The target is a YrhB domain-containing protein from Streptomyces, and the sequence used here may be just one domain of it.

Target sequence: MISKNEALVAARSFVTASLGDQQYTIVMLPEESYERRLCWVVRFDTQESIDSGDPWKGPLTRVVVVPKDGSDVHYPPSPLPLDRYLDMVERGEWPPARNR

The binder is an antibody Fv, with each chain numbered sequentially as shown.

Starting design: VH: QVQLLESGGKLVKPGGSLRLSCAASGFTFSYYWMIWIRQAPGKGLEWISYINLNGDTTIYADSLMGRFTISRDNAKNSLYLQMNSLRTEDTAVYYCARDDLKLESDGSFYKEPIHWGQGTLVTVSS VL: DIVMTQSPLSLPVTPGEPASISCRSSQSLLDIDGNNYLEWYLQKPGQSPQLLIYLAFIRASGVPDRFSGSGSGTDFTLKISRVEAEDAGVYYCMQDLQSSYTFGGGTKVEIK

Modelled complex:
Amino acid sequence: MISKNEALVAARSFVTASLGDQQYTIVMLPEESYERRLCWVVRFDTQESIDSGDPWKGPLTRVVVVPKDGSDVHYPPSPLPLDRYLDMVERGEWPPARNR
Amino acid sequence: QVQLLESGGKLVKPGGSLRLSCAASGFTFSYYWMIWIRQAPGKGLEWISYINLNGDTTIYADSLMGRFTISRDNAKNSLYLQMNSLRTEDTAVYYCARDDLKLESDGSFYKEPIHWGQGTLVTVSS
Amino acid sequence: DIVMTQSPLSLPVTPGEPASISCRSSQSLLDIDGNNYLEWYLQKPGQSPQLLIYLAFIRASGVPDRFSGSGSGTDFTLKISRVEAEDAGVYYCMQDLQSSYTFGGGTKVEIK
Repeated sequence: MISKNEALVAARSFVTASLGDQQYTIVMLPEESYERRLCWVVRFDTQESIDSGDPWKGPLTRVVVVPKDGSDVHYPPSPLPLDRYLDMVERGEWPPARNR
Repeated sequence: QVQLLESGGKLVKPGGSLRLSCAASGFTFSYYWMIWIRQAPGKGLEWISYINLNGDTTIYADSLMGRFTISRDNAKNSLYLQMNSLRTEDTAVYYCARDDLKLESDGSFYKEPIHWGQGTLVTVSS
Repeated sequence: DIVMTQSPLSLPVTPGEPASISCRSSQSLLDIDGNNYLEWYLQKPGQSPQLLIYLAFIRASGVPDRFSGSGSGTDFTLKISRVEAEDAGVYYCMQDLQSSYTFGGGTKVEIK
């Protein structure tokens, strides 16, 4: 089981790697991050977006899913609402059946 | 219903100045970023400028070389484009547009389709 | 700025036949959220541009299902499965990954 602090560390590492060459200062938001049954939902922002009030000074996605079982940290699929995605995972319905 | 109505387009001489307005209705204007886009007769679309919610961040296409200024008045639900040192190549239909960036409950932002105005014709000619 | 290159510049089409329009960007439009920030517009004669597709493949409200978008990264395609007379006009791709939005040069679709 992953603690909240361990989830924050893993999320920061994942976001930093995902941003690559982009020069943003990542700010984790522990007070806005929360636990679900199978994962931690970790919210973040960039200092540049916070300081300017401009959401374009950072990635559009500002949330990361950290599974408790140690599986891959990931961004939630888009444009599916986050809670719907997490509900599907918790019910064993993710991924959905293939459409034809 | 969302409406964007541009006005102020007219014939001006090269070197002149002109101010375009865009009146917004049917939505809360101060919640949206606003854009100017233009199209010269028989040519493609060219993005010009955008302005954030409170007007403290503005960005311009390099081709304008500092001749145009975007501004907004949230109390009047109005977007403006001040055009100075006008040139014949500035002849175009000018559109205002609403940039739809939606904040979701998970803290992320989503791009939604922009909403276009009807356009106003600016002609720069001797 | 991200340069958007469309082909072909002109596309004459017989009604009922398919059409395909290509758009290439000078850098990837794929963001860290897994979305490609690419839109397709149709401008009919005498009208403002109207949105067809956003996020590379999502049809805007009211757009017929004969329109579809595909591609990822730097290469994108708009397809019309069966062209109708009202589909005539100039098609534009646009990137909205960066705040300095840029458009392709346009593809004129003409009904023969």

The site centres on a target loop running from G53 to R62, which includes P55, W56 and L60. Beside it lie strand residues R43 and V63 and a stretch from Y75 to L82. The starting design, our first lead, meets this surface mainly through CDR-H3 and CDR-L1, helped by CDR-H1 and CDR-L3. All structures and binding effects here are computed estimates that only experiments could confirm.

Problem. VH W33 rests against target P55 and W56, VH K111 lies against W56, and VH I114 has no steady contact. What does VH W33F/K111Y/I114K do?

Solution. Computed binding goes down sharply, and no reliable pose emerges. Two neighbours of target W56 change at once, which may disturb its seat, but the three substitutions cannot be judged separately.

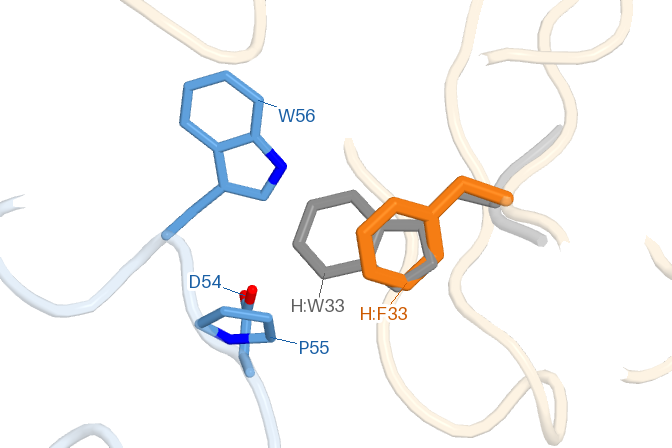
VH W33F is laid onto the lead's pose near target D54, P55 and W56, with the old side chain gray, the new one orange and the target blue. Dashes in these pictures mark polar contacts in a single prediction; the text follows the consensus of the predictions, so the two can differ.

Problem. VL Y101, in CDR-L3, also touches target W56. How does VL Y101N fare?

Solution. Down goes computed binding, and the model cannot place the variant with confidence. A small, polar asparagine probably cannot replace the broad surface that tyrosine offers the target's indole ring.

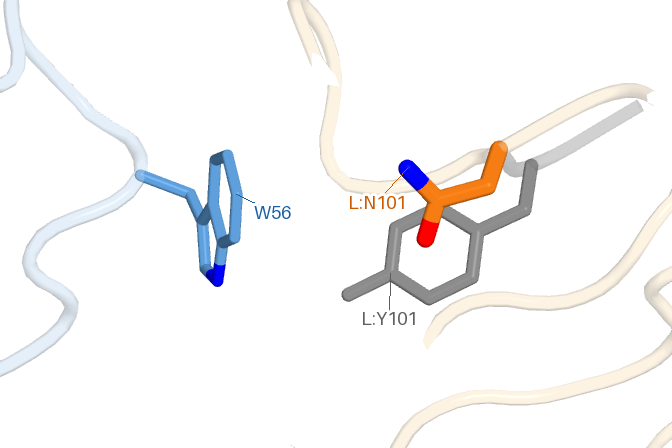
VL Y101N is shown beside target W56.

Problem. VH S108 touches target T61 and hydrogen-bonds to the backbone of R62. VH F109 contacts target P55, L60 and R62, pairing backbones with L60, while VL D33 grazes T61 and S78. What follows from VH S108L/F109Y with VL D33L?

Solution. Computed binding goes far down, with no dependable pose. Leucine lacks serine's hydroxyl, and tyrosine adds one to a partly nonpolar contact. Either could be costly, as could the VL substitution.

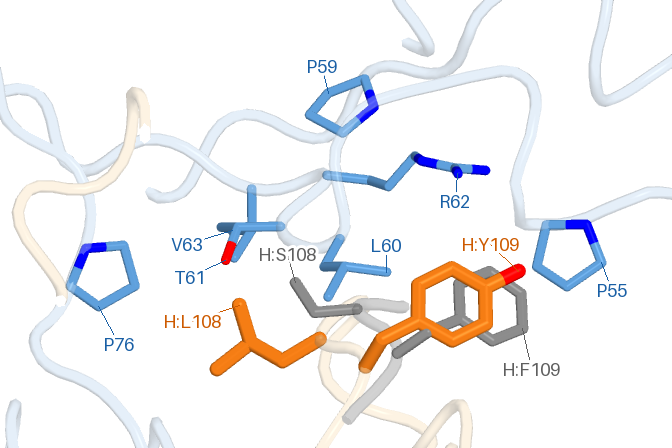
VH S108L/F109Y appears with target P55, L60, T61 and R62.

Problem. VL Y37, in CDR-L1, leans on target L60. What happens with VL Y37I?

Solution. This variant's computed binding goes down, and its placement is uncertain. Isoleucine is hydrophobic but shorter and branched near the backbone, so it may not reach where the ring does.

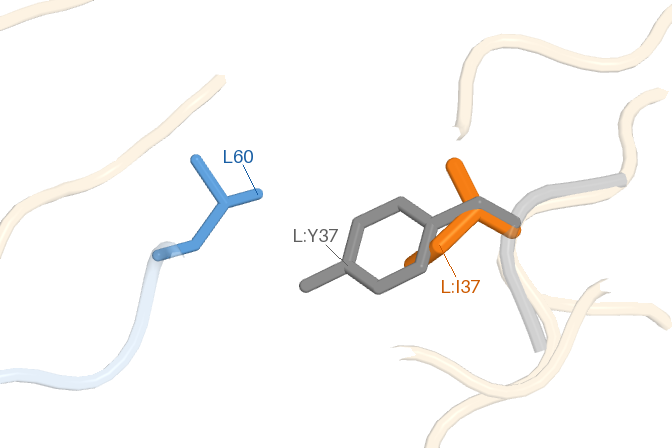
VL Y37I is laid onto the lead's pose next to target L60.

Problem. VH D99 only brushes target W56, while VH F109 sits against P55, L60 and R62. What comes of VH D99Q/F109W?

Solution. Computed binding goes up, making this the current lead. VH Q99 now packs against target W56, and VH W109 keeps all the phenylalanine's partners and its backbone hydrogen bond. A neutral neighbour may suit W56, and a larger ring may cover more surface, but this variant cannot divide the credit.

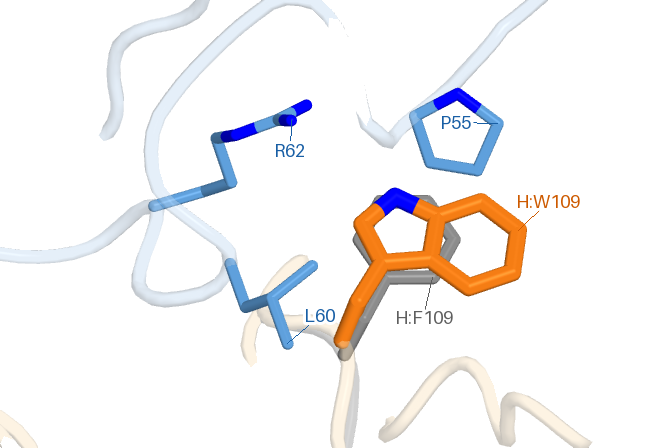
VH F109W is shown among target P55, L60 and R62.

Problem. VH Q99 contacts target W56, and VL G34 has no steady partner. Where does VH Q99D with VL G34R take us?

Solution. Computed binding holds about level, so the current lead stays. The pose shifts: VH D99 hardly reaches target W56, VL R34 finds no partner, and contacts from VH L53 to target D54 and VH K111 to target L60 disappear. This suggests that VH W109 supplied much of the previous gain, although the added arginine clouds the comparison.

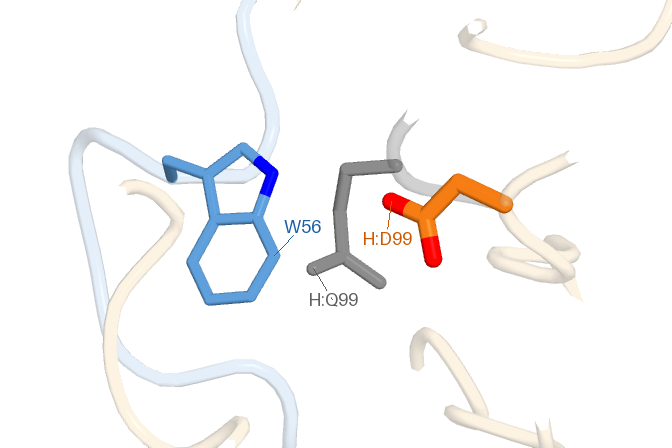
VH Q99D is drawn with target W56.

Problem. In the current lead, VH W33 lies against target W56. What is the effect of VH W33L?

Solution. Up goes computed binding, and the substitution is carried forward. Leucine keeps the contact with target W56, and VL N35 gains packing against target S78. A smaller hydrophobic side chain may let the two surfaces settle together more comfortably.

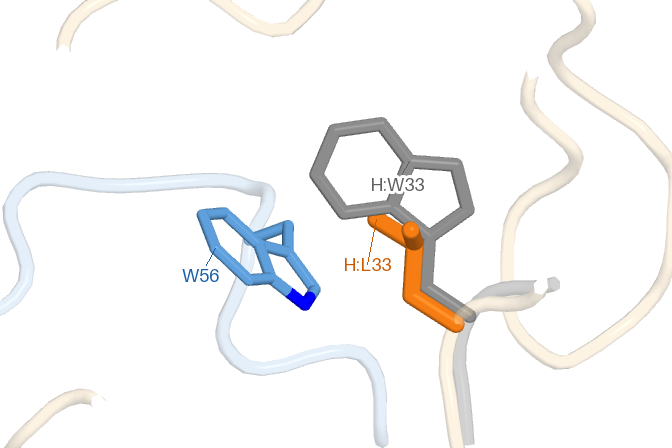
VH W33L appears next to target W56.

Problem. VL Q98, in CDR-L3, makes no lasting contact with the target. How does VL Q98N compare?

Solution. Computed binding goes up, and this variant becomes the current lead. The asparagine has no steady partner either, so contacts do not explain the gain. An effect on loop shape is one possibility.

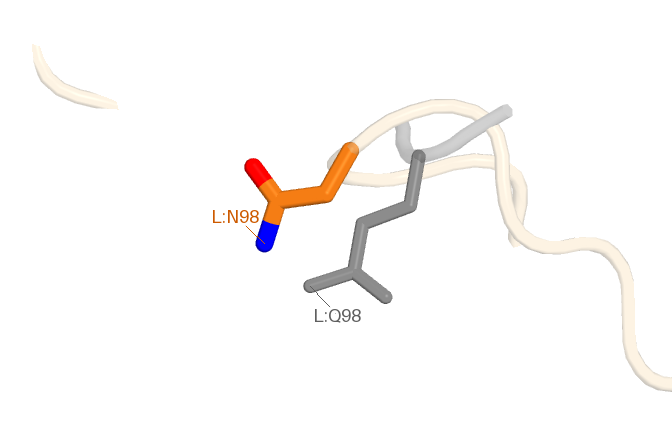
VL Q98N is shown with no target residue close enough to draw.

Problem. VH L101 touches target P55, W56 and L60, while VH Y110 skims S78 and P79. What does VH L101F/Y110A bring?

Solution. The pair sends computed binding down. VH F101 keeps the same partners, and VH A110 has none. Elsewhere, VH Y50 gains a hydrogen bond to target D54, VH L53 meets target G53, and VL Y37 meets target L60. Added contacts evidently need not mean a better design. The new ring may fit awkwardly, or the lost tyrosine may have supported CDR-H3.

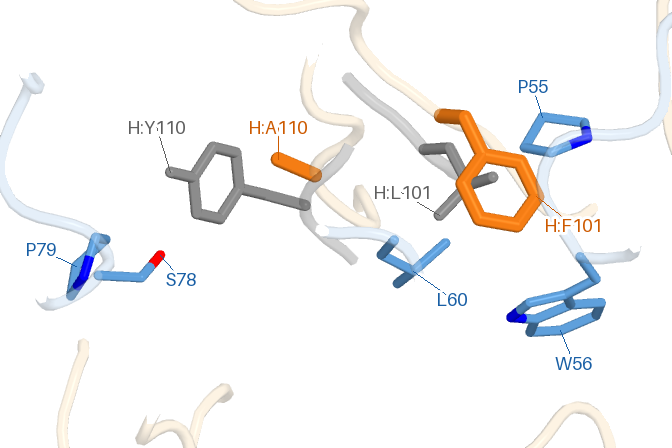
VH L101F/Y110A is drawn with target P55, W56, L60, S78 and P79.

Problem. VH L33 contacts target W56, and VH K111 spans W56 and L60. What results from VH L33D/K111V?

Solution. Computed binding goes steeply down, leaving no trustworthy pose. Aspartate puts a charge beside an aromatic surface and near target D54, while valine lacks lysine's reach. Either or both may be responsible.

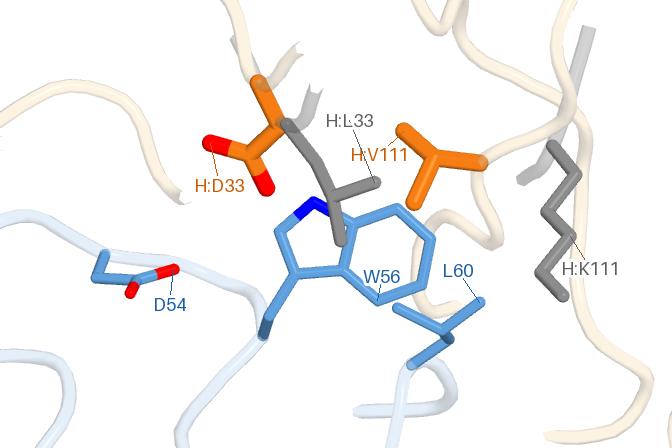
VH L33D/K111V is laid onto the lead's pose by target D54, W56 and L60.

Problem. VL I58, in CDR-L2, rests on target P79. How does VL I58L do?

Solution. Computed binding is essentially unchanged, and the current lead stands. Leucine touches the same proline, which seems to accept either hydrophobic shape.

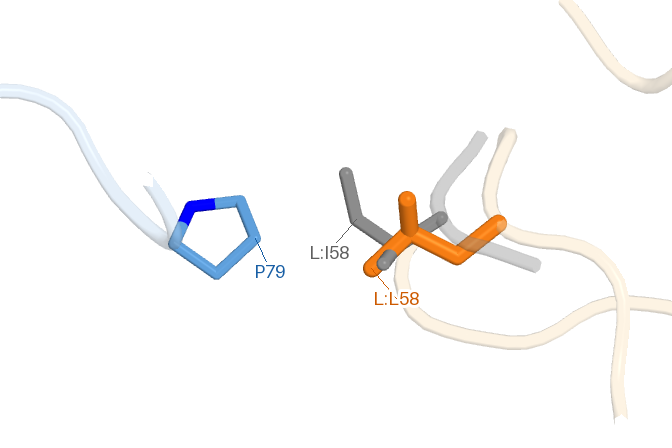
VL I58L is shown beside target P79.

Problem. VL D33 makes only a glancing contact with target T61. What happens with VL D33R?

Solution. There is little change in computed binding, and the substitution is not kept. Arginine reaches target L60, T61 and S78 but forms no salt bridge. The extra packing may merely offset the cost of confining a long, charged side chain.

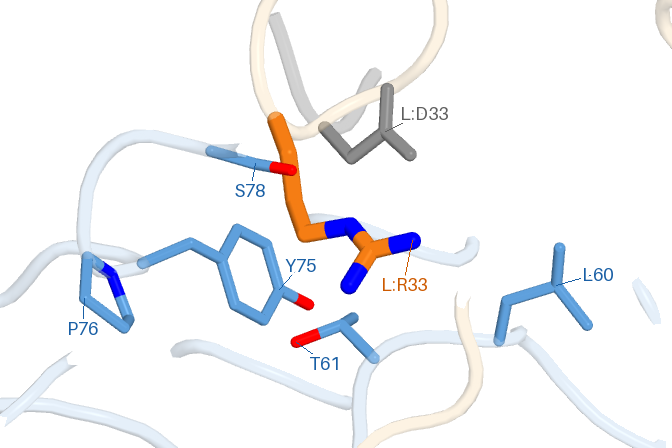
VL D33R appears with target L60, T61 and S78.

Problem. VH L33 touches target W56, VH K111 touches W56 and L60, and VL N35 lies against S78. What comes of VH L33V/K111G with VL N35S?

Solution. Computed binding goes down a long way, and the pose becomes unreliable. All three side chains shrink, probably leaving gaps. Every variant that replaces VH K111 has fared badly, but each also alters VH position 33, so the lysine's role is not isolated.

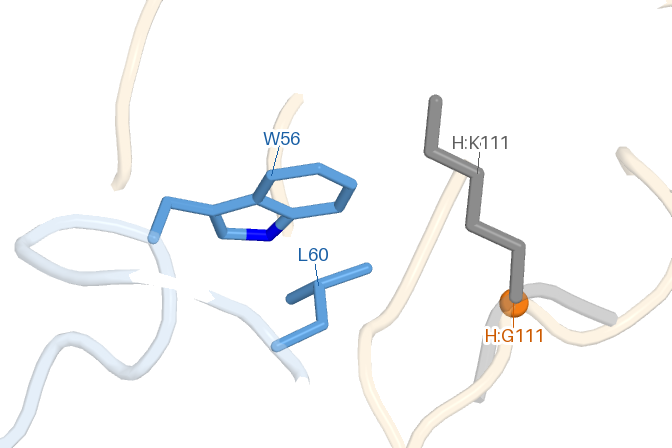
VH K111G is laid onto the lead's pose near target W56 and L60.

Problem. VH D106, in CDR-H3, lies against target V63 and L82. What is the effect of VH D106Y?

Solution. It takes computed binding down. Tyrosine keeps target L82 and makes a backbone hydrogen bond to R43, but loses the packing on V63. VH S108 also gains a hydrogen bond to the backbone of target V63. The ring may be too bulky here, or a negative charge near target R43 may be useful.

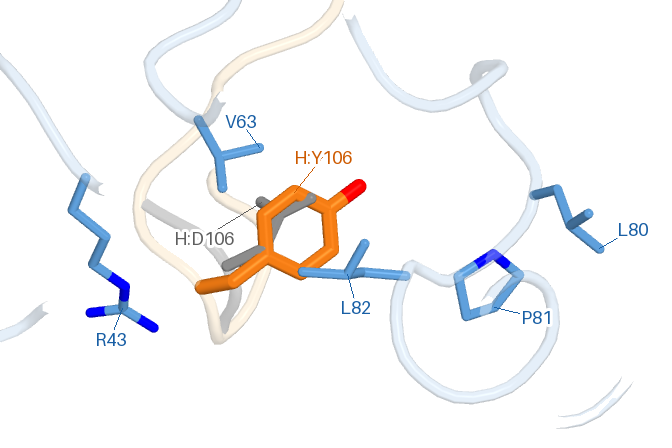
VH D106Y is drawn with target R43, V63 and L82.

Problem. VH L53 touches target D54, VH G107 grazes R43 and R62, and VH W109 holds P55, L60 and R62. How does VH L53K/G107E/W109F fare?

Solution. Computed binding goes down heavily, with no confident placement. The new charges look complementary to the target's, yet CDR-H3 may need glycine's flexibility. Phenylalanine supported a pose in the starting design, so it is unlikely to explain the whole loss.

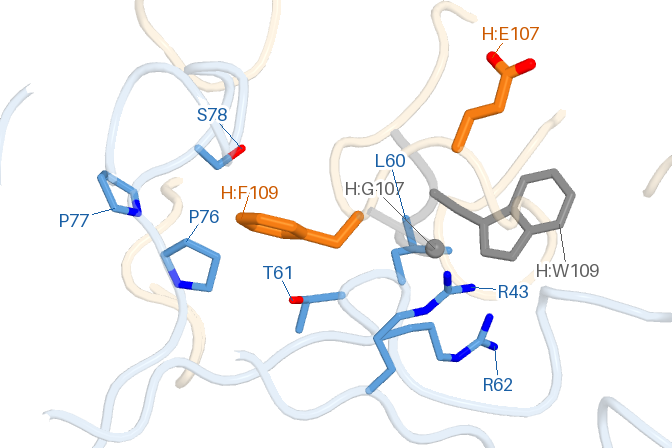
VH G107E/W109F is laid onto the lead's pose near target R43, L60, T61 and R62.

Problem. VH F29 has no steady contact, VL I58 sits on target P79, and VL S99 brushes W56. What follows from VH F29G with VL I58L/S99G?

Solution. Computed binding goes up, and all three are carried forward. VL L58 keeps target P79, and neither glycine has a steady contact. Elsewhere, VH Y31 meets target P55, VH N54 hydrogen-bonds to the backbone of target S52, and VL Y37 meets target L60. Since VL I58L alone made little difference, one or both glycines may be letting the loops settle.

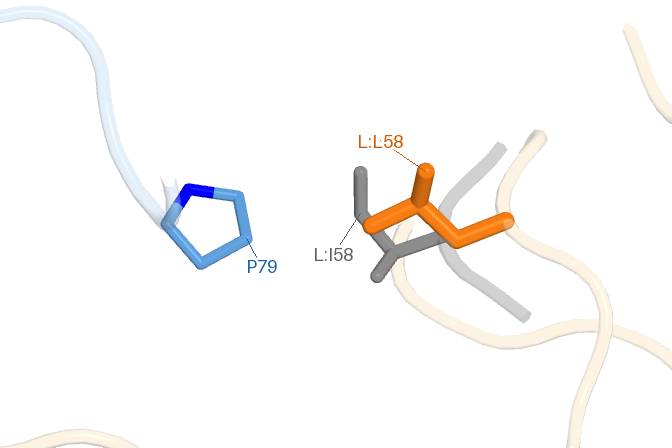
VL I58L is shown against target P79.

That variant is the best overall, with a confidently modelled interface and computed binding far above the start. It carries VH F29G/W33L/D99Q/F109W and VL I58L/Q98N/S99G.

Final design: VH: QVQLLESGGKLVKPGGSLRLSCAASGFTGSYYLMIWIRQAPGKGLEWISYINLNGDTTIYADSLMGRFTISRDNAKNSLYLQMNSLRTEDTAVYYCARQDLKLESDGSWYKEPIHWGQGTLVTVSS VL: DIVMTQSPLSLPVTPGEPASISCRSSQSLLDIDGNNYLEWYLQKPGQSPQLLIYLAFLRASGVPDRFSGSGSGTDFTLKISRVEAEDAGVYYCMQDLNGSYTFGGGTKVEIK

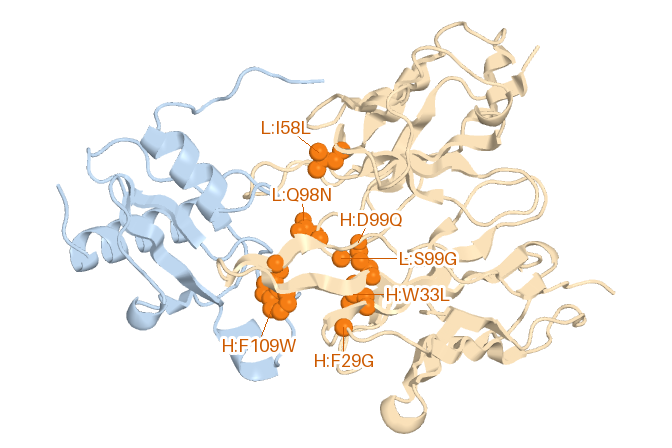
The whole final complex shows the target in pale blue, the binder in pale orange and the side chains that differ from the start as orange spheres.

So what does this target want? The predictions favor nonpolar cover for target P55, W56 and L60: leucines at VH 33 and 101, tryptophan at VH 109, tyrosines at VH 31 and VL 37, and the long stem of VH K111. Hydrogen bonds from VH W109 and S108 hold the target's backbone at L60 and R62. Around this core, VL I32 covers target P59, T61 and Y75, VL N35 bonds to target S78, and VL 58 takes leucine or isoleucine against target P79. In CDR-H2, VH N52 bonds to target D54 and VH D56 forms a salt bridge with target K57.

The predictions argue against trading the tyrosines at VL 37 and 101 for smaller residues, or placing tyrosine at VH 106. Less certainly, they discourage changing VH K111 together with VH 33, or remodelling VH 107 and 108. They favor a well-fitting side chain over a merely larger one, and they leave room for gains from loop residues that never touch the target.